# Mutating a helical minibinder against a Saccharibacillus DUF937 protein

An aspartate stands out among the leucines at this site, an acidic side chain on an otherwise greasy stretch of helix. It belongs to the target, a DUF937 domain-containing protein from Saccharibacillus, of which the sequence below may be just one domain.

Target sequence: MGFNLGGLGDMLGKLQGSGGQGAGGLGGLSEMLNKLPLGELLQKLPLDQLLNSEFLQQHTPFKSAAEMLQKFGIGGTNANDLQNVPPQELDEKVNANTKFGSMQELLQKGLEFMQQRQGK

Starting binder: PSPRTMRRLLAALLLYSALANARIEEAERRGELNERMRRRIVREVTRQMMRRIMEILEDEARAN

Predicted structure:
């Protein structure tokens, strides 16, 4: 039994693919969140497979996750740097510095990359 | 959740995935990485991410 990551991919795709109807896309996302056990899905998501060095080198100018975090203004790897970032600033840290122009595209490509490795 | 809250949830997913990989990269550089250490790092970072997600959702509930 593999993880069902297709639901996250559909969610991200609806946000990105509904450019002319973005508000309608968020309505579909809300319905999916209500029907999916989001906490269970996120707890089982293999975080080390989503934005690993292989993905970053193929899809971004970063050589490593540490380099990406430093670019986003998040300090070293052993500090509680993310815990100190207010929730209101999390998206700003990413949006100001992403190479893809949006966080959604990066996450979608990461999910696709991870699914290709799981399927093979 | 509002569009603002959805953006914050996605940012948390991205940043905590990067944090897990950065800690794994550091352990590998130090010659300390094995499968037990990798699983421990992922488990700990996932716990931190879930706590942040709950904070983000609580902030939305308060704002409403």

The binder is a 64-residue minibinder with two helices. All structures and binding outcomes here come from computation, with nothing measured. Each variant is made from, and compared with, the best design so far, which I call the incumbent.

## 1. Val42→Ala

Val42, on the binder's second helix, rests against that aspartate, the target's Asp48. Trimming it to alanine is predicted to impair binding severely, and no reliable complex emerges. The branched side chain probably fills space that a lone methyl group cannot.

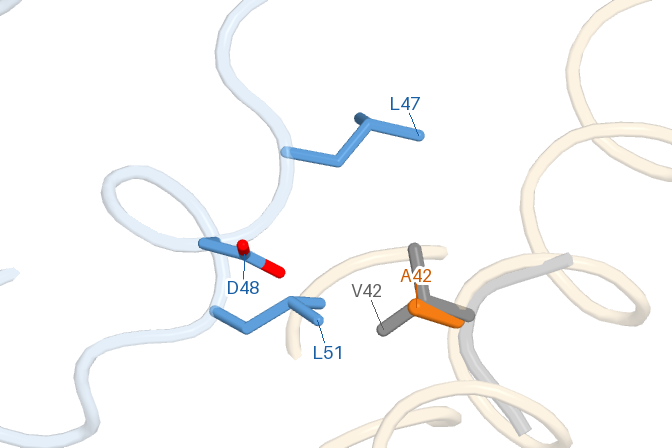
Val42→Ala near target Leu47, Asp48 and Leu51, with the old side chain gray, the new one orange and target residues blue. Dashes in these pictures mark polar contacts in a single prediction; a bond that most other predictions lack is treated as absent in the text.

## 2. Asn21→Ala

Asn21, on the binder's first helix, hydrogen-bonds to the target backbone at Leu47 and Leu51 and touches target Asp48 and Asn52. The variant ranks far lower, with no dependable placement. Alanine has no side-chain amide to make those bonds, which likely accounts for the loss.

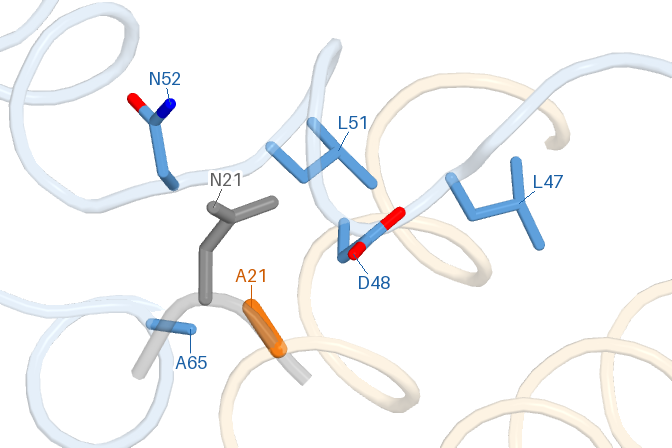
Asn21→Ala with target Leu47, Asp48, Leu51 and Asn52.

## 3. Arg23→Leu

The binder's Arg23, also on the first helix, lies against target Thr77. Leucine here is predicted to be highly damaging, leaving the docking uncertain. A long, charged side chain may suit this polar neighbor better, though so modest a contact hardly explains so large a drop.

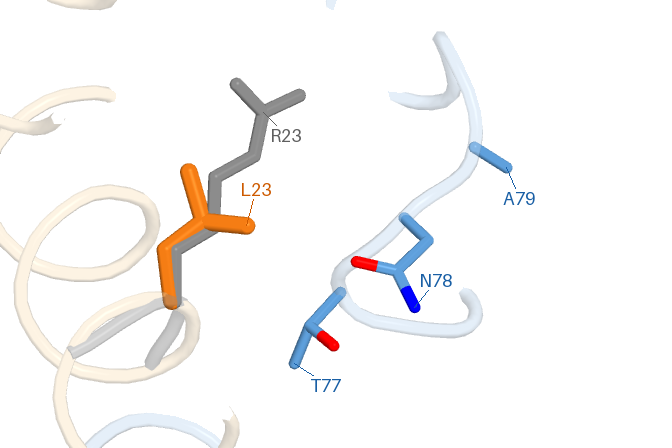
Arg23→Leu, laid onto the earlier pose, beside target Thr77, Asn78 and Ala79.

## 4. Ala18→Tyr/Val45→Ala

On the binder's first helix, Ala18 sits against target Leu69, while Val45 on the second only grazes target Leu47. The modelled interface deteriorates sharply and no trustworthy pose remains. A tyrosine ring may be too large for the space alanine occupies, but the two mutations cannot be judged separately.

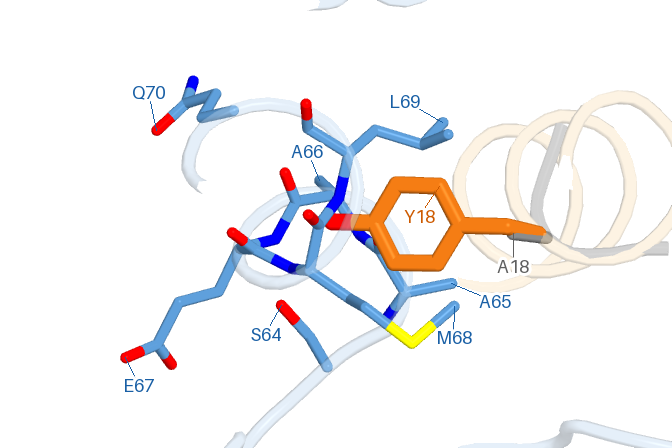
Ala18→Tyr, laid onto the earlier pose, near target Ala65, Ala66, Met68 and Leu69.

## 5. Asn21→Val

This variant again replaces the binder asparagine that bonds to the backbone of target Leu47 and Leu51. Valine is predicted to impair binding greatly, and the binder finds no convincing position. It restores much of the bulk that alanine lacked but none of the polarity, so both results point to hydrogen bonding as the job of this residue.

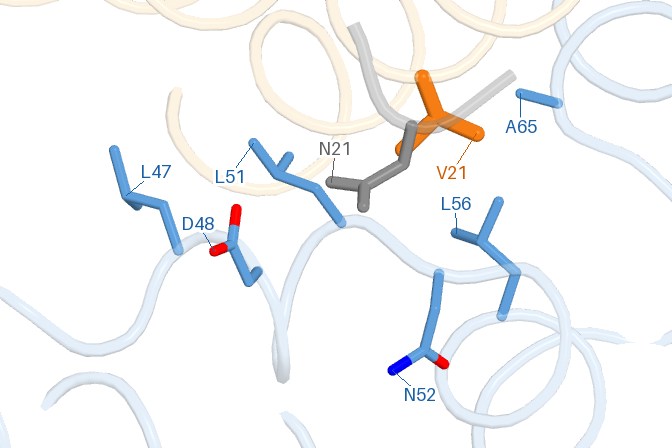
Asn21→Val with target Leu47, Asp48, Leu51 and Asn52.

## 6. Leu15→Glu

Leu15, on the binder's first helix, nestles among target Phe72, Leu82, Leu90 and Val94. With glutamate the design ranks much lower and yields no credible complex. The likely cost is burying a carboxylate, stripped of its water, among hydrocarbon side chains.

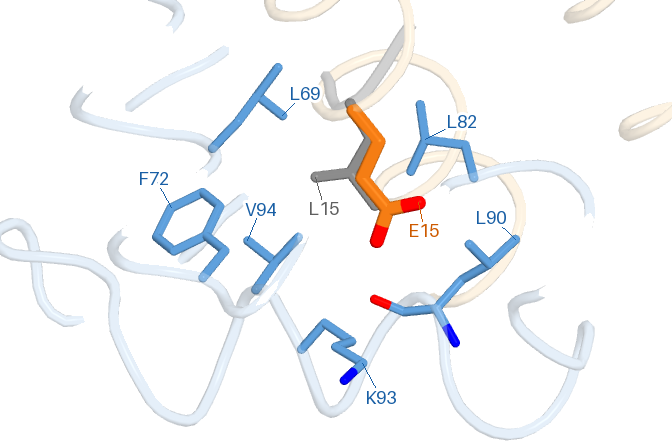
Leu15→Glu, laid onto the earlier pose, among target Phe72, Leu82, Leu90 and Val94.

## 7. Leu14→Tyr

The neighboring binder residue, Leu14, contacts target Leu51, Phe72, Val94 and Leu107. Tyrosine is predicted to be very damaging, and the binding mode becomes uncertain. Its rigid ring and polar hydroxyl are probably hard to accommodate in a nonpolar hollow that fits leucine.

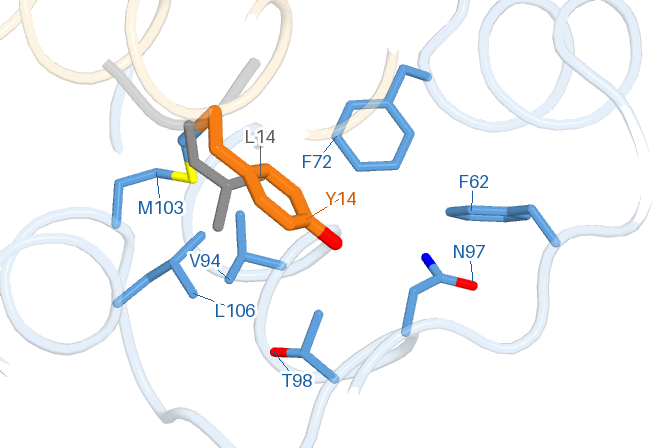
Leu14→Tyr with target Phe62, Phe72, Val94 and Met103.

## 8. Ser17→Leu

The binder's Ser17, on the first helix, hydrogen-bonds to the backbone of target Leu47 and Leu51 and tucks against target Leu50 and Leu51. The modelled interface deteriorates badly, with no settled pose. Although leucine matches the surrounding side chains, it gives up the hydroxyl and probably needs more room than this close approach to the backbone allows.

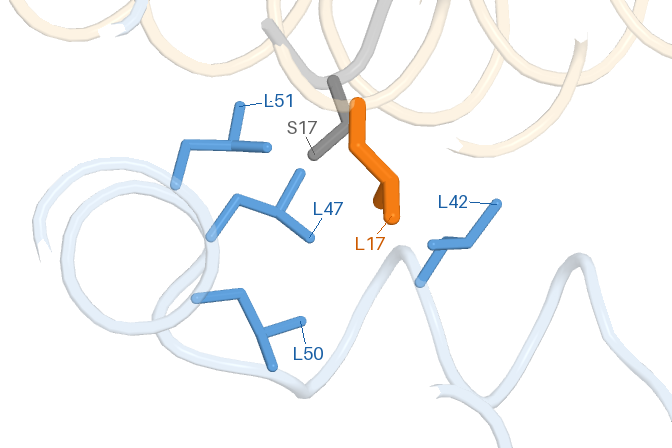
Ser17→Leu among target Leu42, Leu47, Leu50 and Leu51.

## 9. Pro1→Tyr

Pro1, in the loop at the binder's N-terminus, just brushes target Ser30. This variant ranks lower, so the starting design remains the incumbent. Tyr1 makes a backbone hydrogen bond with Ser30 and leans on target Leu33. Those added contacts do not explain the decline, but they show that touching more of the target need not help.

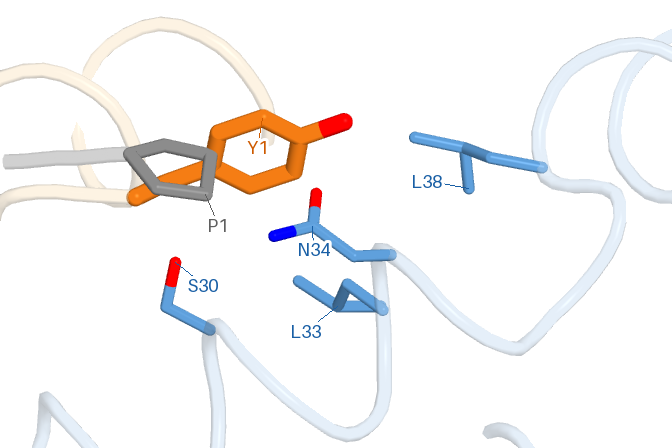
Pro1→Tyr near target Ser30, Leu33, Asn34 and Leu38.

## 10. Val42→Ile

Isoleucine adds one carbon to the binder valine that rests on target Asp48. The mutation is predicted to improve binding substantially, and this variant becomes the incumbent.

Ile42 still lies against Asp48, and the contact changes appear on the first helix. Binder Leu10 gains target Gln104, binder Ala11 trades target Leu90 and Asp91 for Pro87, and binder Arg8 leaves target Gln88. Slightly more bulk may seat the helices better, which would fit the poor result with alanine.

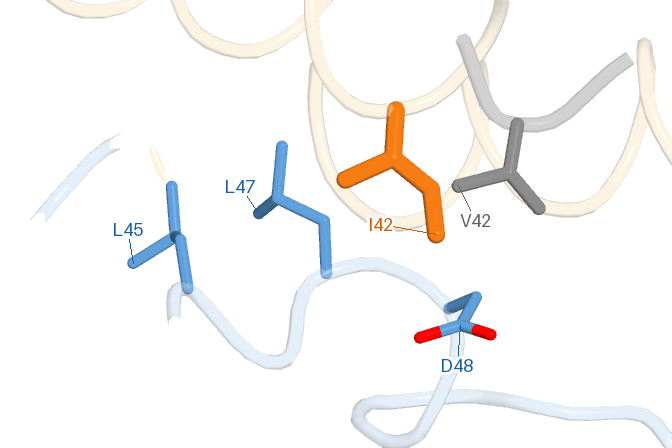
Val42→Ile beside target Leu45, Leu47 and Asp48.

## 11. Ile42→Val/Val45→Glu

In the incumbent, binder Ile42 touches target Asp48, and binder Val45 now sits against target Leu47. The pair of mutations is predicted to be advantageous, giving a new incumbent that carries Glu45 and the original Val42.

Val42 keeps the Asp48 contact, while Glu45 only skims Leu47. Binder Tyr16 moves off target Leu82 and hydrogen-bonds to Gln83, and binder Arg23 loses a hydrogen bond to the backbone of target Thr77.

Since position 42 has reverted, Glu45 is the only difference from the starting design and accounts for the gain over it. Its contacts do not say why. Glutamate favors helices more than valine does and could pair with nearby binder arginines, so the benefit may lie within the binder.

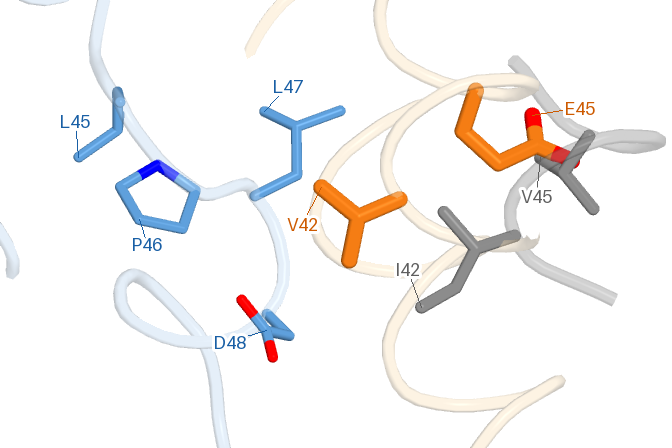
Ile42→Val/Val45→Glu near target Leu45, Pro46, Leu47 and Asp48.

## 12. Gln48→Glu

The binder's Gln48, on the second helix, has no lasting contact with the target. Glutamate is predicted to be tolerated, ranking about level with the incumbent, which stays. The new side chain also keeps clear of the target, so its charge presumably has little effect on the interface.

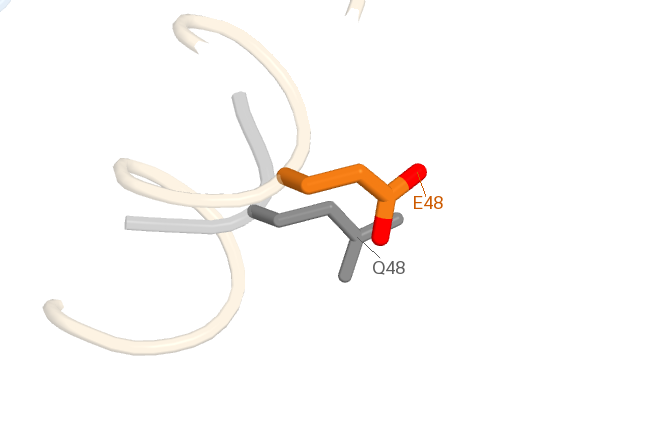
Gln48→Glu, with no target residue close enough to be drawn.

## 13. Ala18→Tyr/Glu60→Asp

Binder Ala18 still meets target Leu69, whereas Glu60, near the end of the second helix, makes no consistent target contact. The variant ranks far lower and cannot be placed reliably. Tyr18 has now fared badly with two different partner mutations, which makes crowding near Leu69 the leading suspect, though it is never tested alone.

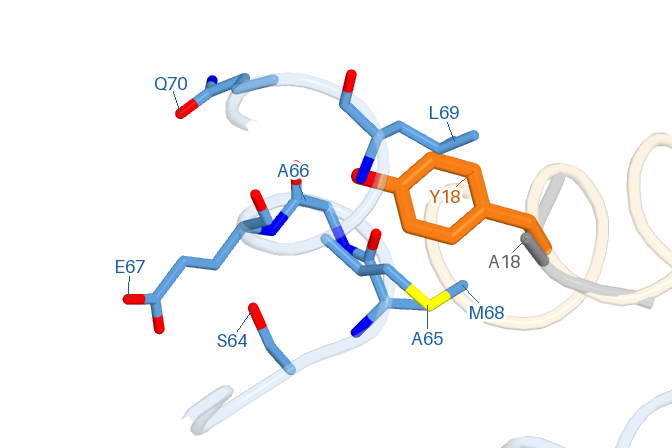
Ala18→Tyr, laid onto the earlier pose, near target Ala65, Ala66, Met68 and Leu69.

## 14. Arg8→Trp/Arg43→Leu

Arg8, on the binder's first helix, touches target Pro87, and Arg43 on the second has no regular target partner. Together the mutations are predicted to impair binding heavily. The binder adopts a different pose in which neither new side chain holds a target contact. Swapping two charged residues for hydrophobic ones may favor another docking arrangement, but neither can be singled out.

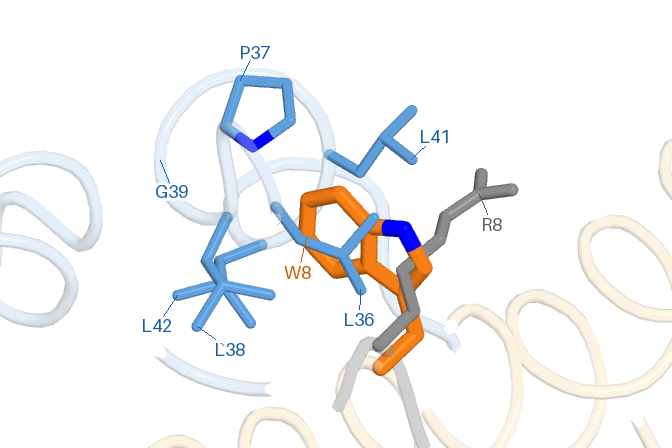
Arg8→Trp, with the old binder laid onto the new pose, near target Leu36, Pro37, Leu38 and Leu41.

## 15. Ser17→Asn/Arg52→Glu

In the incumbent, binder Ser17 bonds to the backbone of target Leu47 and fits against target Leu50 and Leu51. Arg52, on the binder's second helix, makes only glancing contact with target Gln83. The combination is predicted to be severely damaging, with no well-defined complex. Asparagine can hydrogen-bond but, like leucine, may be too big for position 17. The charge reversal at 52 could also be responsible.

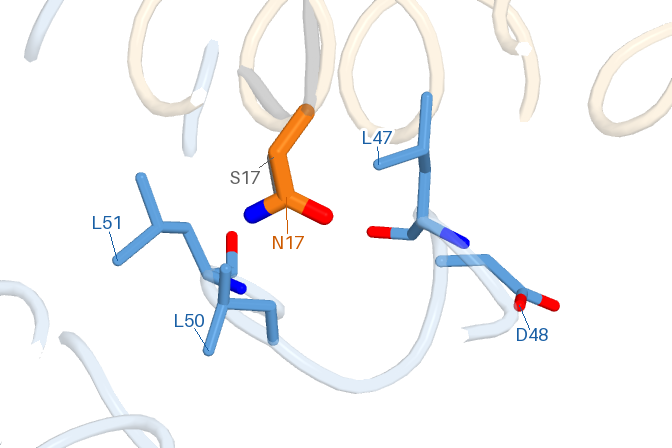
Ser17→Asn, laid onto the earlier pose, with target Leu47, Asp48, Leu50 and Leu51.

## 16. Ala20→Lys/Ala22→Arg

Both alanines lie on the binder's first helix, Ala20 at the fringe of target Leu47 and Ala22 against target Ala66. The modelled interface deteriorates drastically, and the pose is left unresolved. An alanine facing an alanine suggests little room for arginine, although the lysine may contribute too.

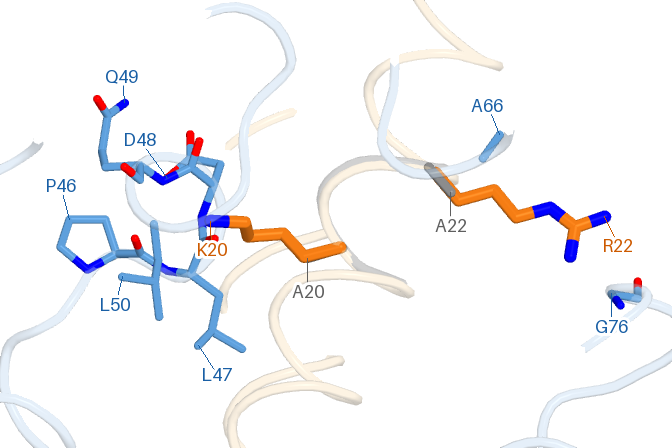
Ala20→Lys/Ala22→Arg, laid onto the earlier pose, near target Leu47, Asp48 and Ala66.

## 17. Leu15→Ser/Tyr16→Phe

Binder Leu15 now contacts target Leu82 and Leu90, and binder Tyr16 both touches and hydrogen-bonds to target Gln83. This variant ranks far below the incumbent.

The pose shifts, with Ser15 reaching only Leu82 and Phe16 losing steady contact with the target. Binder Ala11 also leaves target Pro87, and binder Glu25 loses its contact with target Ala65 and its bond to the Ala66 backbone. Reduced hydrophobic filling and the missing tyrosine hydroxyl are both plausible causes.

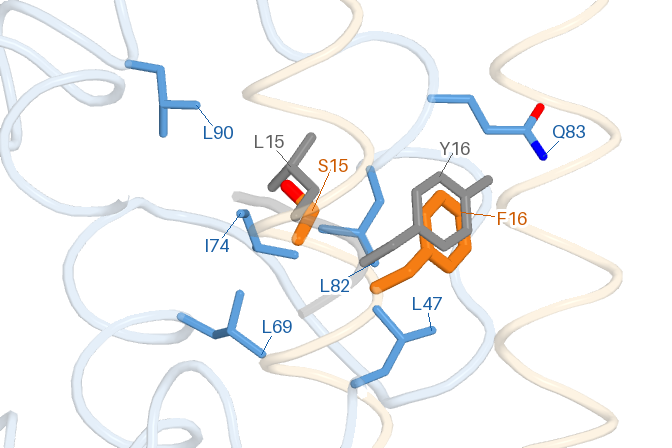
Leu15→Ser/Tyr16→Phe with target Leu69, Leu82, Gln83 and Leu90.

## 18. Leu19→Met/Met49→Glu

Leu19, on the binder's first helix, lies against target Leu82, while Met49 on the second covers target Leu42 and Leu47. The pair is predicted to impair binding markedly.

In a shifted pose, Met19 keeps Leu82 and adds target Thr77 and Asn78, but Glu49 has no stable target contact. The binder's N-terminal end picks up target Leu29, Leu33 and Asn34, while the Tyr16 bond to target Gln83 and the Glu25 contact with target Ala65 disappear. Putting a charge where methionine covered leucines seems the likelier problem, though it is not isolated.

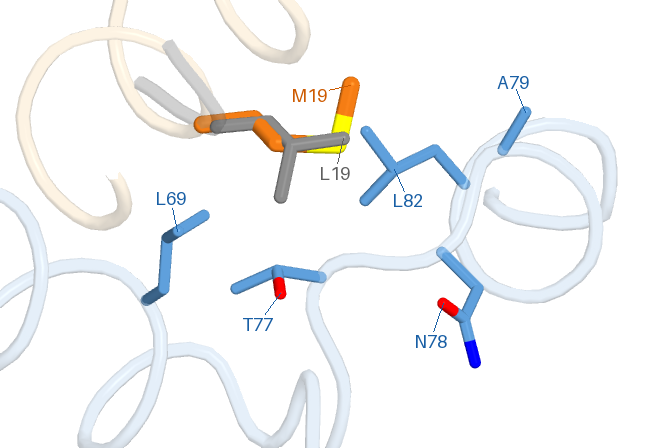
Leu19→Met near target Leu69, Thr77, Asn78 and Leu82.

## What this target wants from a binder

The best design overall is variant 11, which differs from the start only by Val45→Glu. It ranks far higher than the starting design, and its interface is predicted with confidence.

Final binder: PSPRTMRRLLAALLLYSALANARIEEAERRGELNERMRRRIVREETRQMMRRIMEILEDEARAN

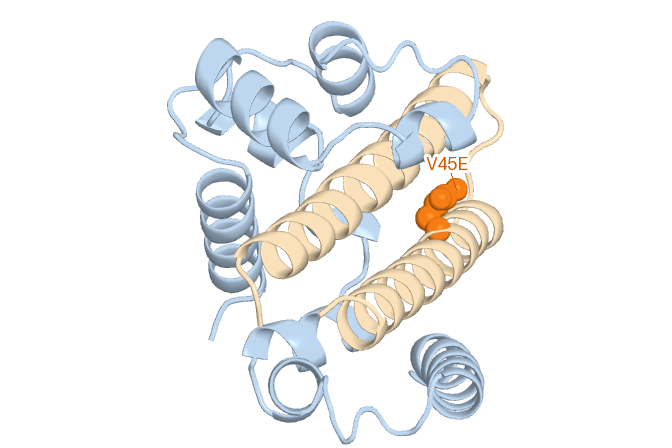
The final complex, with the target pale blue, the binder pale orange and the changed side chain, Glu45, as orange spheres.

The predictions favor a hydrophobic face built mainly on the binder's first helix. Leu10, Leu13, Leu14, Leu15 and Leu19 cover target Leu42, Leu50, Leu82, Leu90, Met103 and Leu107, helped by Met49 from the second helix. Small residues look best at binder positions 18 and 22, facing target Leu69 and Ala66, though that evidence comes from double mutations.

They also favor well-placed polar groups, above all binder Ser17 and Asn21, which bond to the target backbone around Leu47. In the final model, binder Tyr16 bonds to target Gln83, and binder Glu25 to target Ser53 and the backbone of Ala65 and Ala66. Binder Arg7 and Arg38 form salt bridges with target Asp91 and Asp48, respectively, though Glu25 and these two arginines are never mutated.

On the binder's second helix, the models prefer a branched side chain at 42 and glutamate over valine at 45. Ile42 and Glu45 each help, but their combination is untested. The changes to avoid, on these predictions, are a charge at 15, tyrosine at 14, added bulk at 17, a nonpolar residue at 21, leucine in place of Arg23 and alanine at 42.